Mutations at the interface between a minibinder and a ModE domain protein

An arginine stands out in the target site, hydrogen-bonded to the binder's backbone at its first helix, third helix and tail. It belongs to a ModE molybdate transport repressor domain-containing protein from Methanohalophilus, of which the sequence here may be a single domain. All structures and binding outcomes below come from computation rather than experiment.

Target sequence: MIGAGKVRLLKAIDEERSLKKACEKLQISYKHAWNILKKMNLRTGHDVVRTVRGGKEQGTFLTEYGRDLINQYELNREYVDRMV

Starting minibinder: KKKKKSELEEELEEEFEELEPEMEELAAQFGLDSEDARKEAKRFFRALKKFTIRKFKKIKGSKNAKKKIKRLVKNFKKNNKIMLIFIDDDDFQ

Predicted structure:
């Protein structure tokens, strides 16, 4: 299914709060995941994730933009799946 | 439809005809080269068009129908762009 991999990656990041752990869960390389995120940033002109470094709240998180993008994609996908 | 409703339907159809090549151009800008990716993009476009037509039928006789139709078309365009953002030739291969 075309497009599902980006959704799975973003959802895994949301769950794990860590790109490395999301990659382990999905069994993909860190480099591949980073390339996916870079491509999404280029296509949208926005950051879909943010990285917080250092301290107790370090990690990788969806931005508000990224979360909204997933939600809108999934609603559209439901419409398409119901039509077919 | 019959009288004035036909006019609003024609306006909507013109919007769809203008948007389809715009979305194809956007897919090219995104580097979607595979036949399967392009077919998926067209499938999404057609499905979202059907939903848009269904919503149009509910509002075409309402107050401010023309304004609501413009919003409907704007949302349709946005939703198609979102689908193109998520399509990739290299989906987890």
């Amino acid at each position: 299914m075309i497009g599902a991999g980006k959704v799975r990656l973003l959802k895994a990041i949301d769950e794990e709060r860590s790109l490395k752990k999301a990659c382990e869960k999905l069994q993909i390389s860190y480099k591949h995941a980073w390339n996916i995120l870079k491509k999404m940033n280029l296509r949208t002109g926005h950051d879909v994730v943010r990285t917080v470094r250092g301290g107790k709240e370090q990690g990788t998180f969806l931005t508000e933009y990224g979360r909204d993008l997933i939600n809108q994609y999934e609603l559209n996908r439901e419409y398409v799946d119901r039509m077919v | 439809k019959k009288k004035k409703k036909s006019e609003l339907e024609e306006e909507l159809e013109e919007e769809f005809e203008e948007l389809e090549p715009e979305m194809e151009e956007l897919a090219a800008q995104f580097g979607l080269d595979s036949e399967d990716a392009r077919k998926e993009a067209k499938r999404f476009f057609r499905a979202l068009k059907k939903f848009t037509i269904r919503k149009f039928k509910k509002i075409k006789g309402s107050k401010n129908a023309k304004k609501k139709i413009k919003r409907l078309v704007k949302n349709f365009k946005k939703n198609n762009k979102i689908m193109l953002i998520f399509i990739d030739d290299d989906d987890f291969q």

Each candidate adds mutations to the working design, the best so far, and only improvements are carried forward. Residues are the binder's unless marked as the target's.

The candidate with p.Phe30Trp, p.Arg38Lys and p.Ile85Leu is predicted to bind far less strongly than the starting design. Phe30 and Ile85 both offer backbone hydrogen bonds to that arginine, target Arg43, while Arg38 has no stable partner. The candidate cannot be placed reliably, so the cause is unclear.

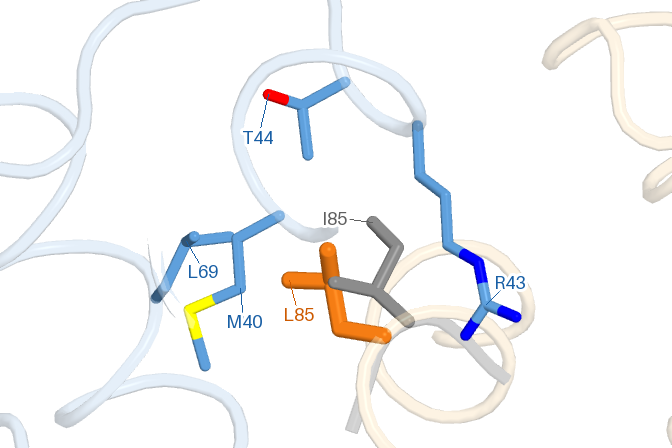
The p.Ile85Leu site, old side chain gray and new orange, with target Met40, Arg43, Thr44 and Leu69 in blue. Throughout, dashed lines are the polar contacts of just the one model drawn; the description keeps to bonds found in a majority of the models.

With p.Asp36Val, p.Lys50Ile and p.Leu84Thr, predicted binding drops sharply. Originally, Asp36 grazes target Ile2, Lys50 meets target Met83, and the Leu84 backbone bonds to target Arg43. No dependable complex emerges, perhaps because the β-branched replacements suit helices poorly.

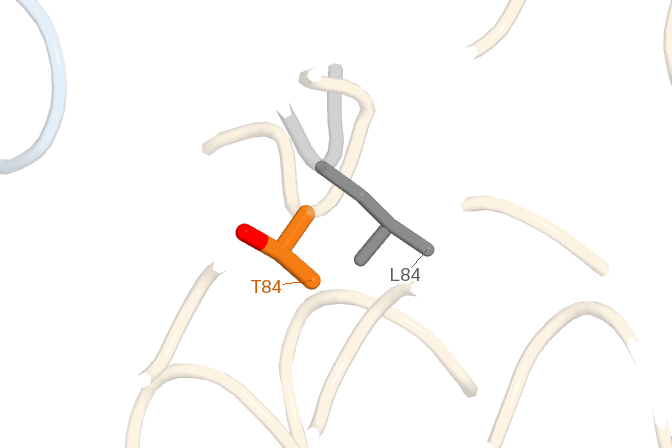
The p.Leu84Thr site, with the candidate laid onto the earlier design's pose.

Modelled engagement wanes greatly with p.Glu9Asp, p.Arg43Tyr and p.Phe51Tyr. Binder Arg43 starts near the like charge of target Arg77, and Phe51 against target Tyr79 and Met83. Removing repulsion ought to help, but no trustworthy model is available to explain the loss.

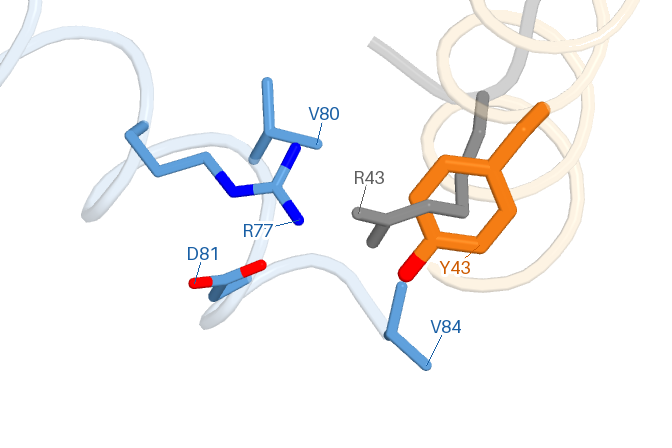
Binder p.Arg43Tyr with target Arg77, Val80, Asp81 and Val84.

The candidate carrying p.Leu32Lys, p.Arg54Ile and p.Ile87Lys is expected to bind much more weakly. Leu32 and Ile87 adjoin target Arg43, and Arg54 rests on target Met83. Lysines near the arginine may be repelled, although their placement is uncertain.

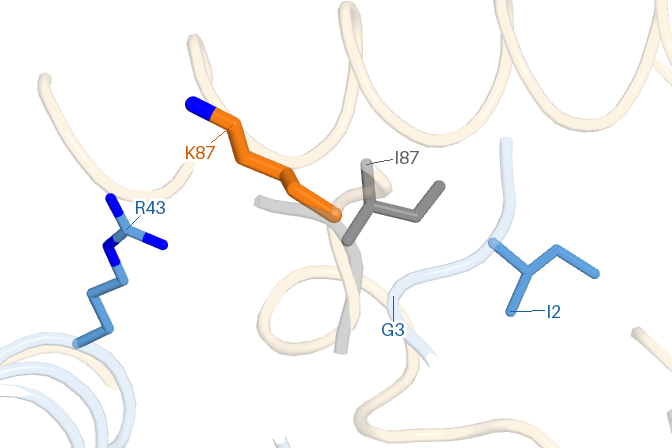
The p.Ile87Lys site with target Ile2, Gly3 and Arg43.

Under p.Leu48Met, p.Phe51His, p.Asn79Asp and p.Ile85Val, computed binding stays about level. Met48 reaches target Asn76 and Tyr79, and Asp89 gains a salt bridge to target Arg43. However, His51 and Arg54 lose target Met83, and Asp79 lacks the backbone bond to target Asn76. Gains and losses plausibly cancel, and the starting design stays.

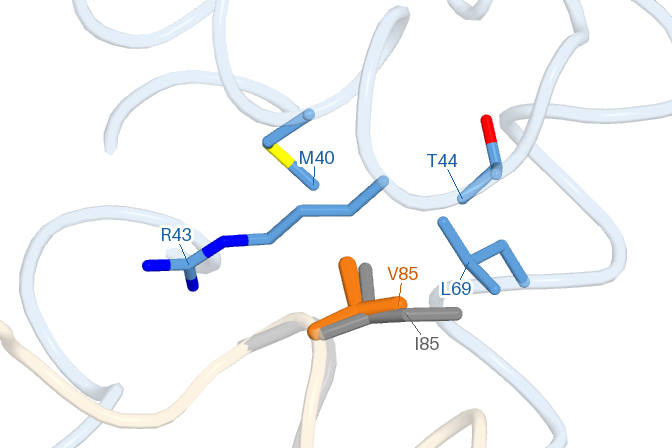
The p.Ile85Val site with target Met40, Arg43, Thr44 and Leu69.

Predicted engagement fades severely with p.Glu40Thr, p.Arg43Gln, p.Lys55Val and p.Phe92Trp. Threonine cannot keep the salt bridge from Glu40 to target Arg77, and tryptophan may crowd the niche of Phe92 beside target Ile28, His32 and Ile36. The new arrangement is too uncertain to confirm either explanation.

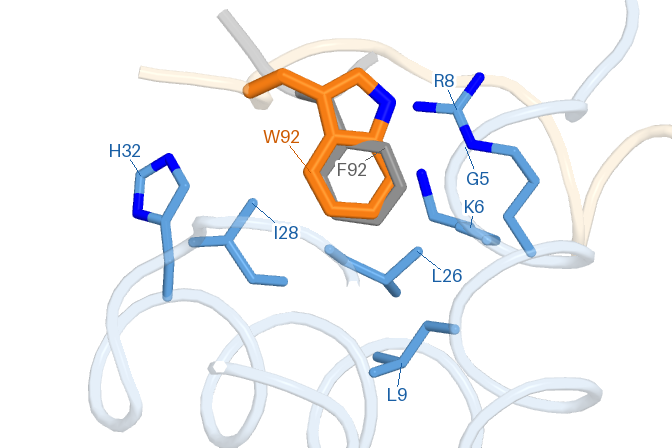
The p.Phe92Trp site with target Gly5, Arg8, Ile28 and His32.

Combining p.Leu48Trp, p.Ile82Met, p.Leu84Glu and p.Asp88Glu gives a far weaker predicted binder. Beforehand, Ile82 nestles against target Leu69, Gln72 and Tyr73, and Asp88 pairs with target Lys6 and Lys39. Longer side chains may disturb that fit, but the new contacts are unresolved.

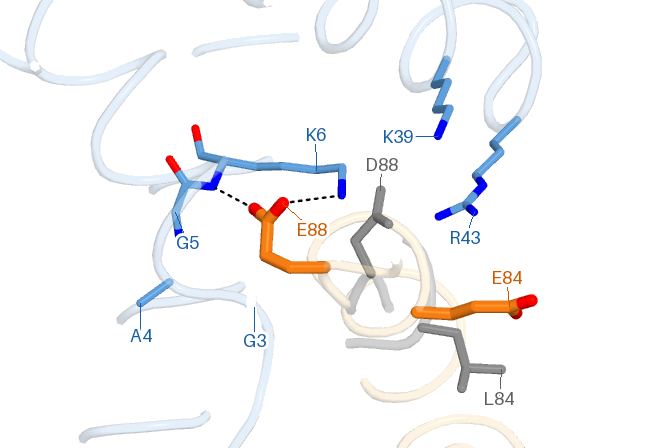
The p.Asp88Glu and p.Leu84Glu sites with target Lys6, Lys39 and Arg43.

With p.Arg43Phe, p.Asn79Gln and p.Ile85Leu, predicted binding goes up. Phe43 exchanges a like-charge encounter with target Arg77 for hydrophobic contact with target Val80 and Val84. Gln79 hydrogen-bonds to target Asn76 through its side chain, and Leu85 adds contact with target Met40. The backbone at 85 and 87 now bonds to target Lys6 instead of target Arg43, and Leu84 also releases that arginine.

Better nonpolar coverage is a reasonable explanation, though no mutation is isolated, and both Leu85 and uncharged residues at 43 appear in earlier unfavorable combinations. This candidate becomes the working design.

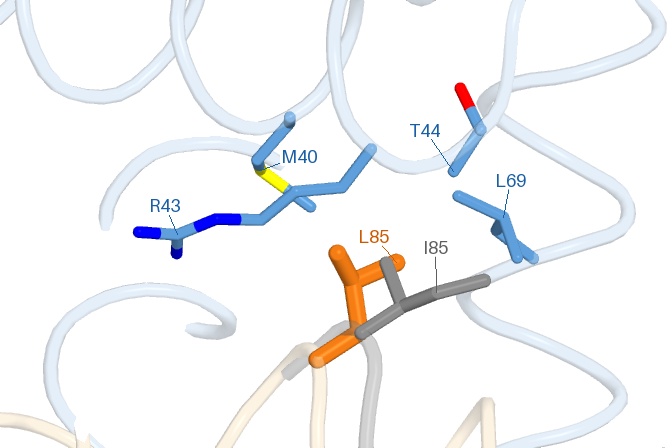
The p.Ile85Leu site with target Met40, Arg43, Thr44 and Leu69.

Modelled engagement declines steeply with p.Phe43Tyr, p.Met83Leu, p.Ile87Ala and p.Asp88Tyr. Tyr43 and Leu83 keep their predecessors' partners, which points toward the tail. There, Ala87 loses the bond to target Lys6, and Tyr88 loses the aspartate's bonds to the backbone of target Gly5 and Lys6.

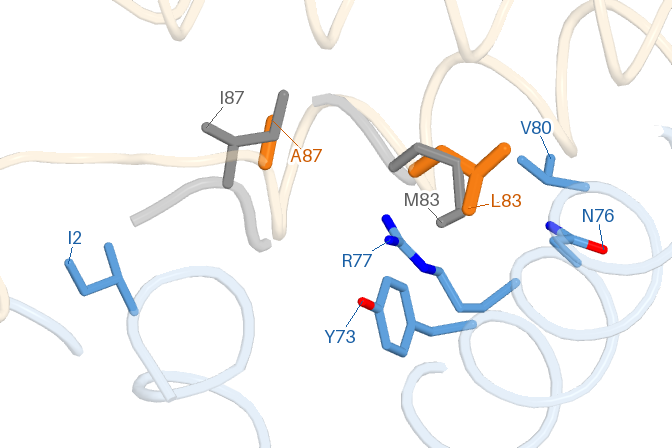
Binder p.Met83Leu and p.Ile87Ala with target Ile2, Tyr73, Asn76 and Arg77.

The candidate with p.Phe44His, p.Phe51Gln, p.Met83Leu and p.Phe92Ala is computed to bind far less strongly. His44 gains a hydrogen bond to target Arg77, but Leu83 leaves that residue and Gln51 leaves target Met83. Ala92 vacates the niche by target Ile28 and Ile36. Lost hydrophobic burial probably outweighs the new bond.

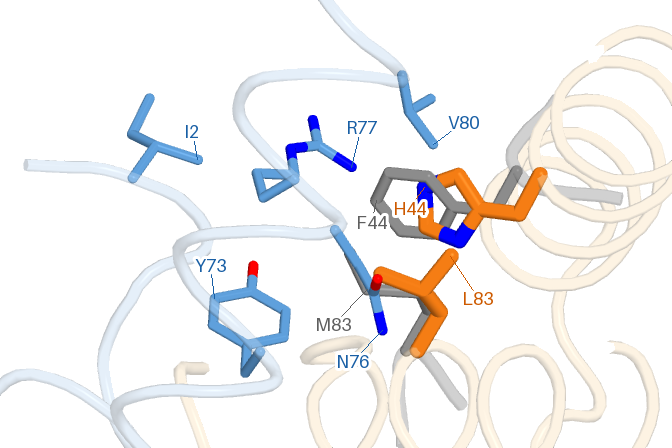
Binder p.Met83Leu and p.Phe44His with target Tyr73, Asn76, Arg77 and Val80.

After p.Phe51Leu, p.Lys81Pro, p.Ile82Val and p.Phe92Leu, expected binding falls a long way. The hydrophobic contact residues at 51, 82 and 92 all shrink, and proline may distort the third helix. Without a credible complex, these effects remain conjecture.

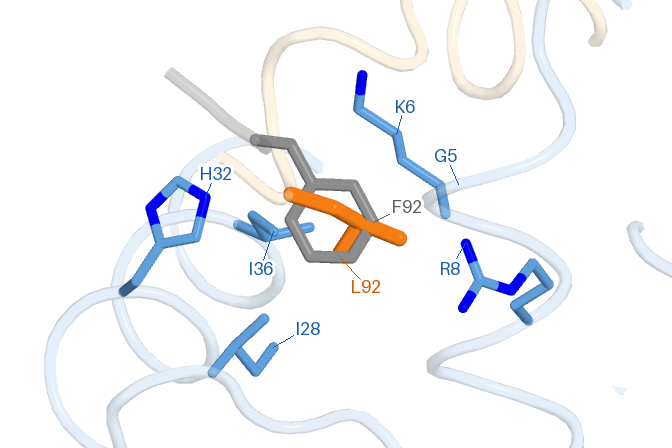
The p.Phe92Leu site with target Gly5, Ile28, His32 and Ile36.

Predicted engagement weakens greatly with p.Ala47Tyr, p.Leu48Phe and p.Lys81Met. Tyr47 spreads across target Tyr79, Val80 and Met83, while Phe48 shifts from target Val80 to target Asn76. Phe43 loses target Val84, and Lys50 and Phe51 lose target Met83, suggesting that the added bulk displaces its neighbors.

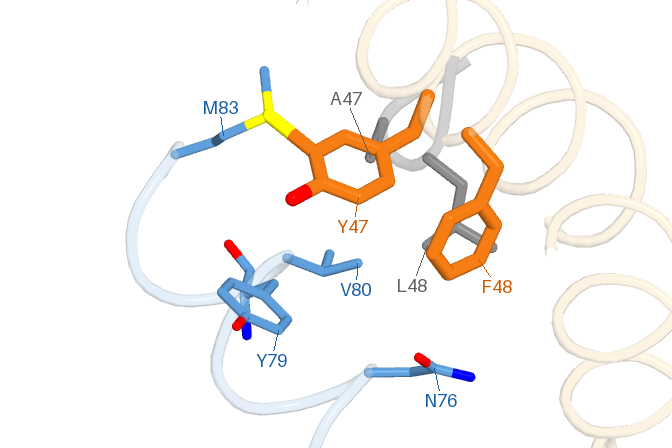
The p.Ala47Tyr and p.Leu48Phe sites with target Asn76, Tyr79, Val80 and Met83.

The candidate bearing p.Phe30Gln, p.Ala47Ile, p.Phe51Ala and p.Met83Val is predicted to bind much less tightly. Again a larger residue 47 reaches target Met83 as positions 50 and 51 lose it. Gln30 gives up the backbone bond to target Arg43, and Val83 no longer reaches target Tyr73 or Arg77. New hydrogen bonds elsewhere apparently cannot compensate.

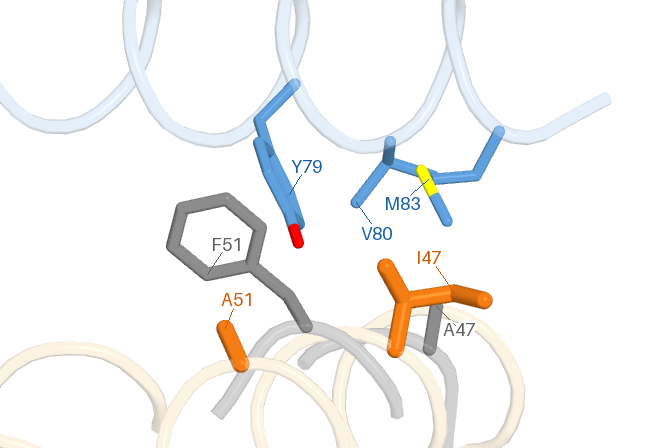
The p.Ala47Ile and p.Phe51Ala sites with target Tyr79, Val80 and Met83.

With p.Arg54Ser, p.Asp88Asn and p.Asp91Gly, computed binding goes down. Ser54 loses target Met83, Asn88 drops the bonds to target Gly5 and Lys6, and Gly91 forfeits a backbone bond to target His32 and a salt bridge to target Lys39. Asp89 and Asp90 now pair with target Lys6, perhaps softening the loss.

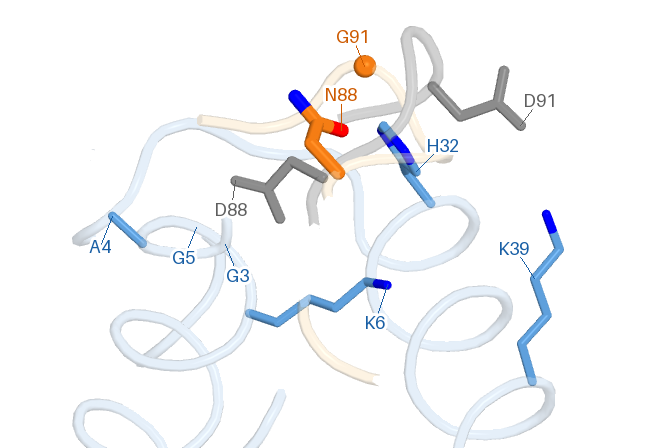
The p.Asp88Asn and p.Asp91Gly sites with target Gly5, Lys6, His32 and Lys39.

Modelled engagement intensifies with p.Phe30Trp, p.Phe44Tyr, p.Ala47Gly and p.Phe51Tyr. The enlarged rings keep their partners: target Arg43 for Trp30, target Arg77 and Val80 for Tyr44, and target Tyr79 and Met83 for Tyr51. Gly47 only brushes target Val80 and Met83, Asp88 gains target Ala4, and Glu40 leaves target Ile2.

Glycine may give the neighboring rings room, but the contacts do not clearly explain the gain. Trp30 and Tyr51 each occur in an earlier unfavorable candidate, so context seems to matter. All four mutations join the working design.

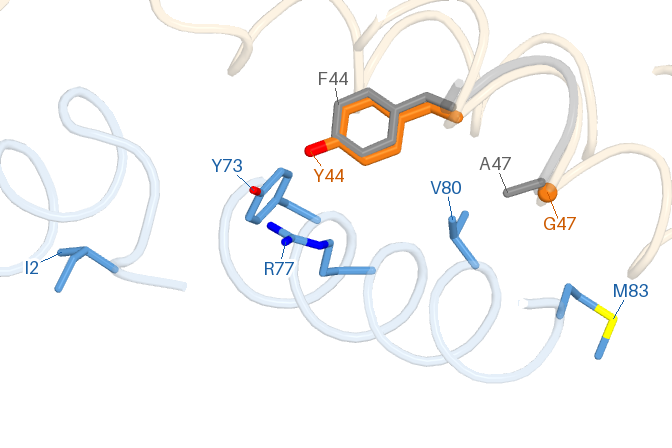
The p.Phe44Tyr and p.Ala47Gly sites with target Arg77, Val80 and Met83.

The candidate with p.Lys50Gln, p.Arg54Tyr and p.Asp90Glu is expected to bind about as strongly as the working design. Gln50 still lies against target Met83, Tyr54 merely skims it, and residue 90 remains without a lasting partner. These positions seem tolerant here, but the mutations are not kept.

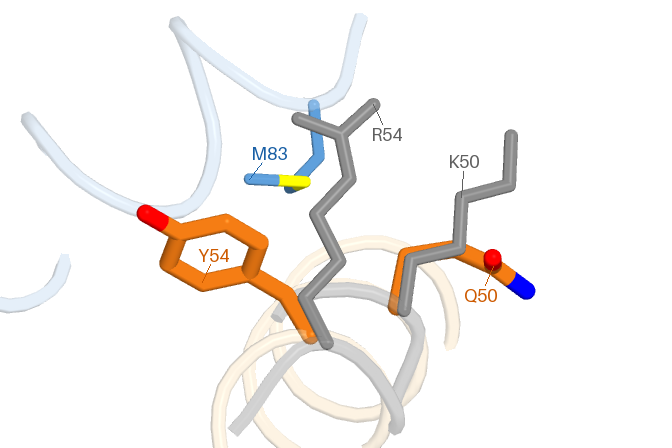
The p.Lys50Gln and p.Arg54Tyr sites with target Met83.

With p.Arg54Pro, p.Met83Thr and p.Asp91Gln, predicted binding plunges. In the working design, Arg54 touches target Met83, binder Met83 spans target Tyr73, Asn76 and Arg77, and the Asp91 backbone bonds to target His32. A helical proline and a short polar residue at 83 are plausible liabilities, though the candidate's position on the target is undetermined.

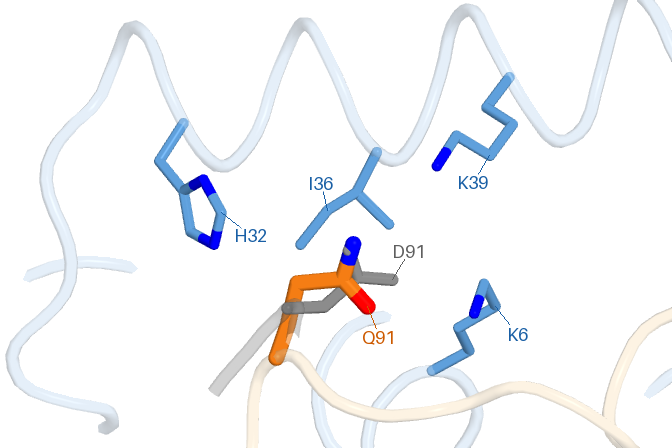
The p.Asp91Gln site with target Lys6, His32, Ile36 and Lys39.

The best design overall combines p.Arg43Phe, p.Asn79Gln and p.Ile85Leu with p.Phe30Trp, p.Phe44Tyr, p.Ala47Gly and p.Phe51Tyr. Its interface is modelled with confidence, and its predicted binding far exceeds that of the start.

Final sequence: KKKKKSELEEELEEEFEELEPEMEELAAQWGLDSEDARKEAKFYFRGLKKYTIRKFKKIKGSKNAKKKIKRLVKNFKKQNKIMLLFIDDDDFQ

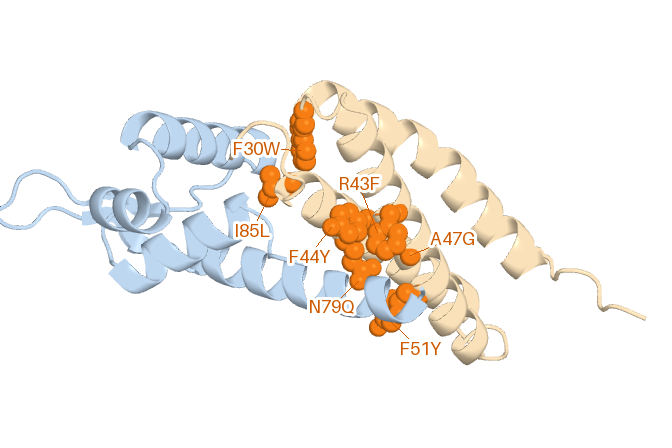
The whole final complex, target pale blue and binder pale orange, with side chains that differ from the start as orange spheres.

The predictions favor aromatic residues at binder positions 43, 44 and 51, covering the target helix from Arg77 to Val84, with a very small residue at 47. They also favor an aromatic ring at 30 against target Arg43, and glutamine at 79 bonding to target Asn76. Hydrophobic Ile82, Met83, Leu85 and the unvaried Phe86 carry the interface around target Met40, Leu69 and Tyr73. In the tail, the preferred arrangement keeps Ile87 and Asp88 bonded around target Lys6, Asp91 by target His32, and Phe92 against target Ile28 and Ile36.

The predictions disfavor bulk at 47, proline within helices, polar residues at 84, and replacement of Met83, Ile87, Asp88 or Phe92. Because every candidate changes several residues, these preferences describe combinations more securely than any single mutation.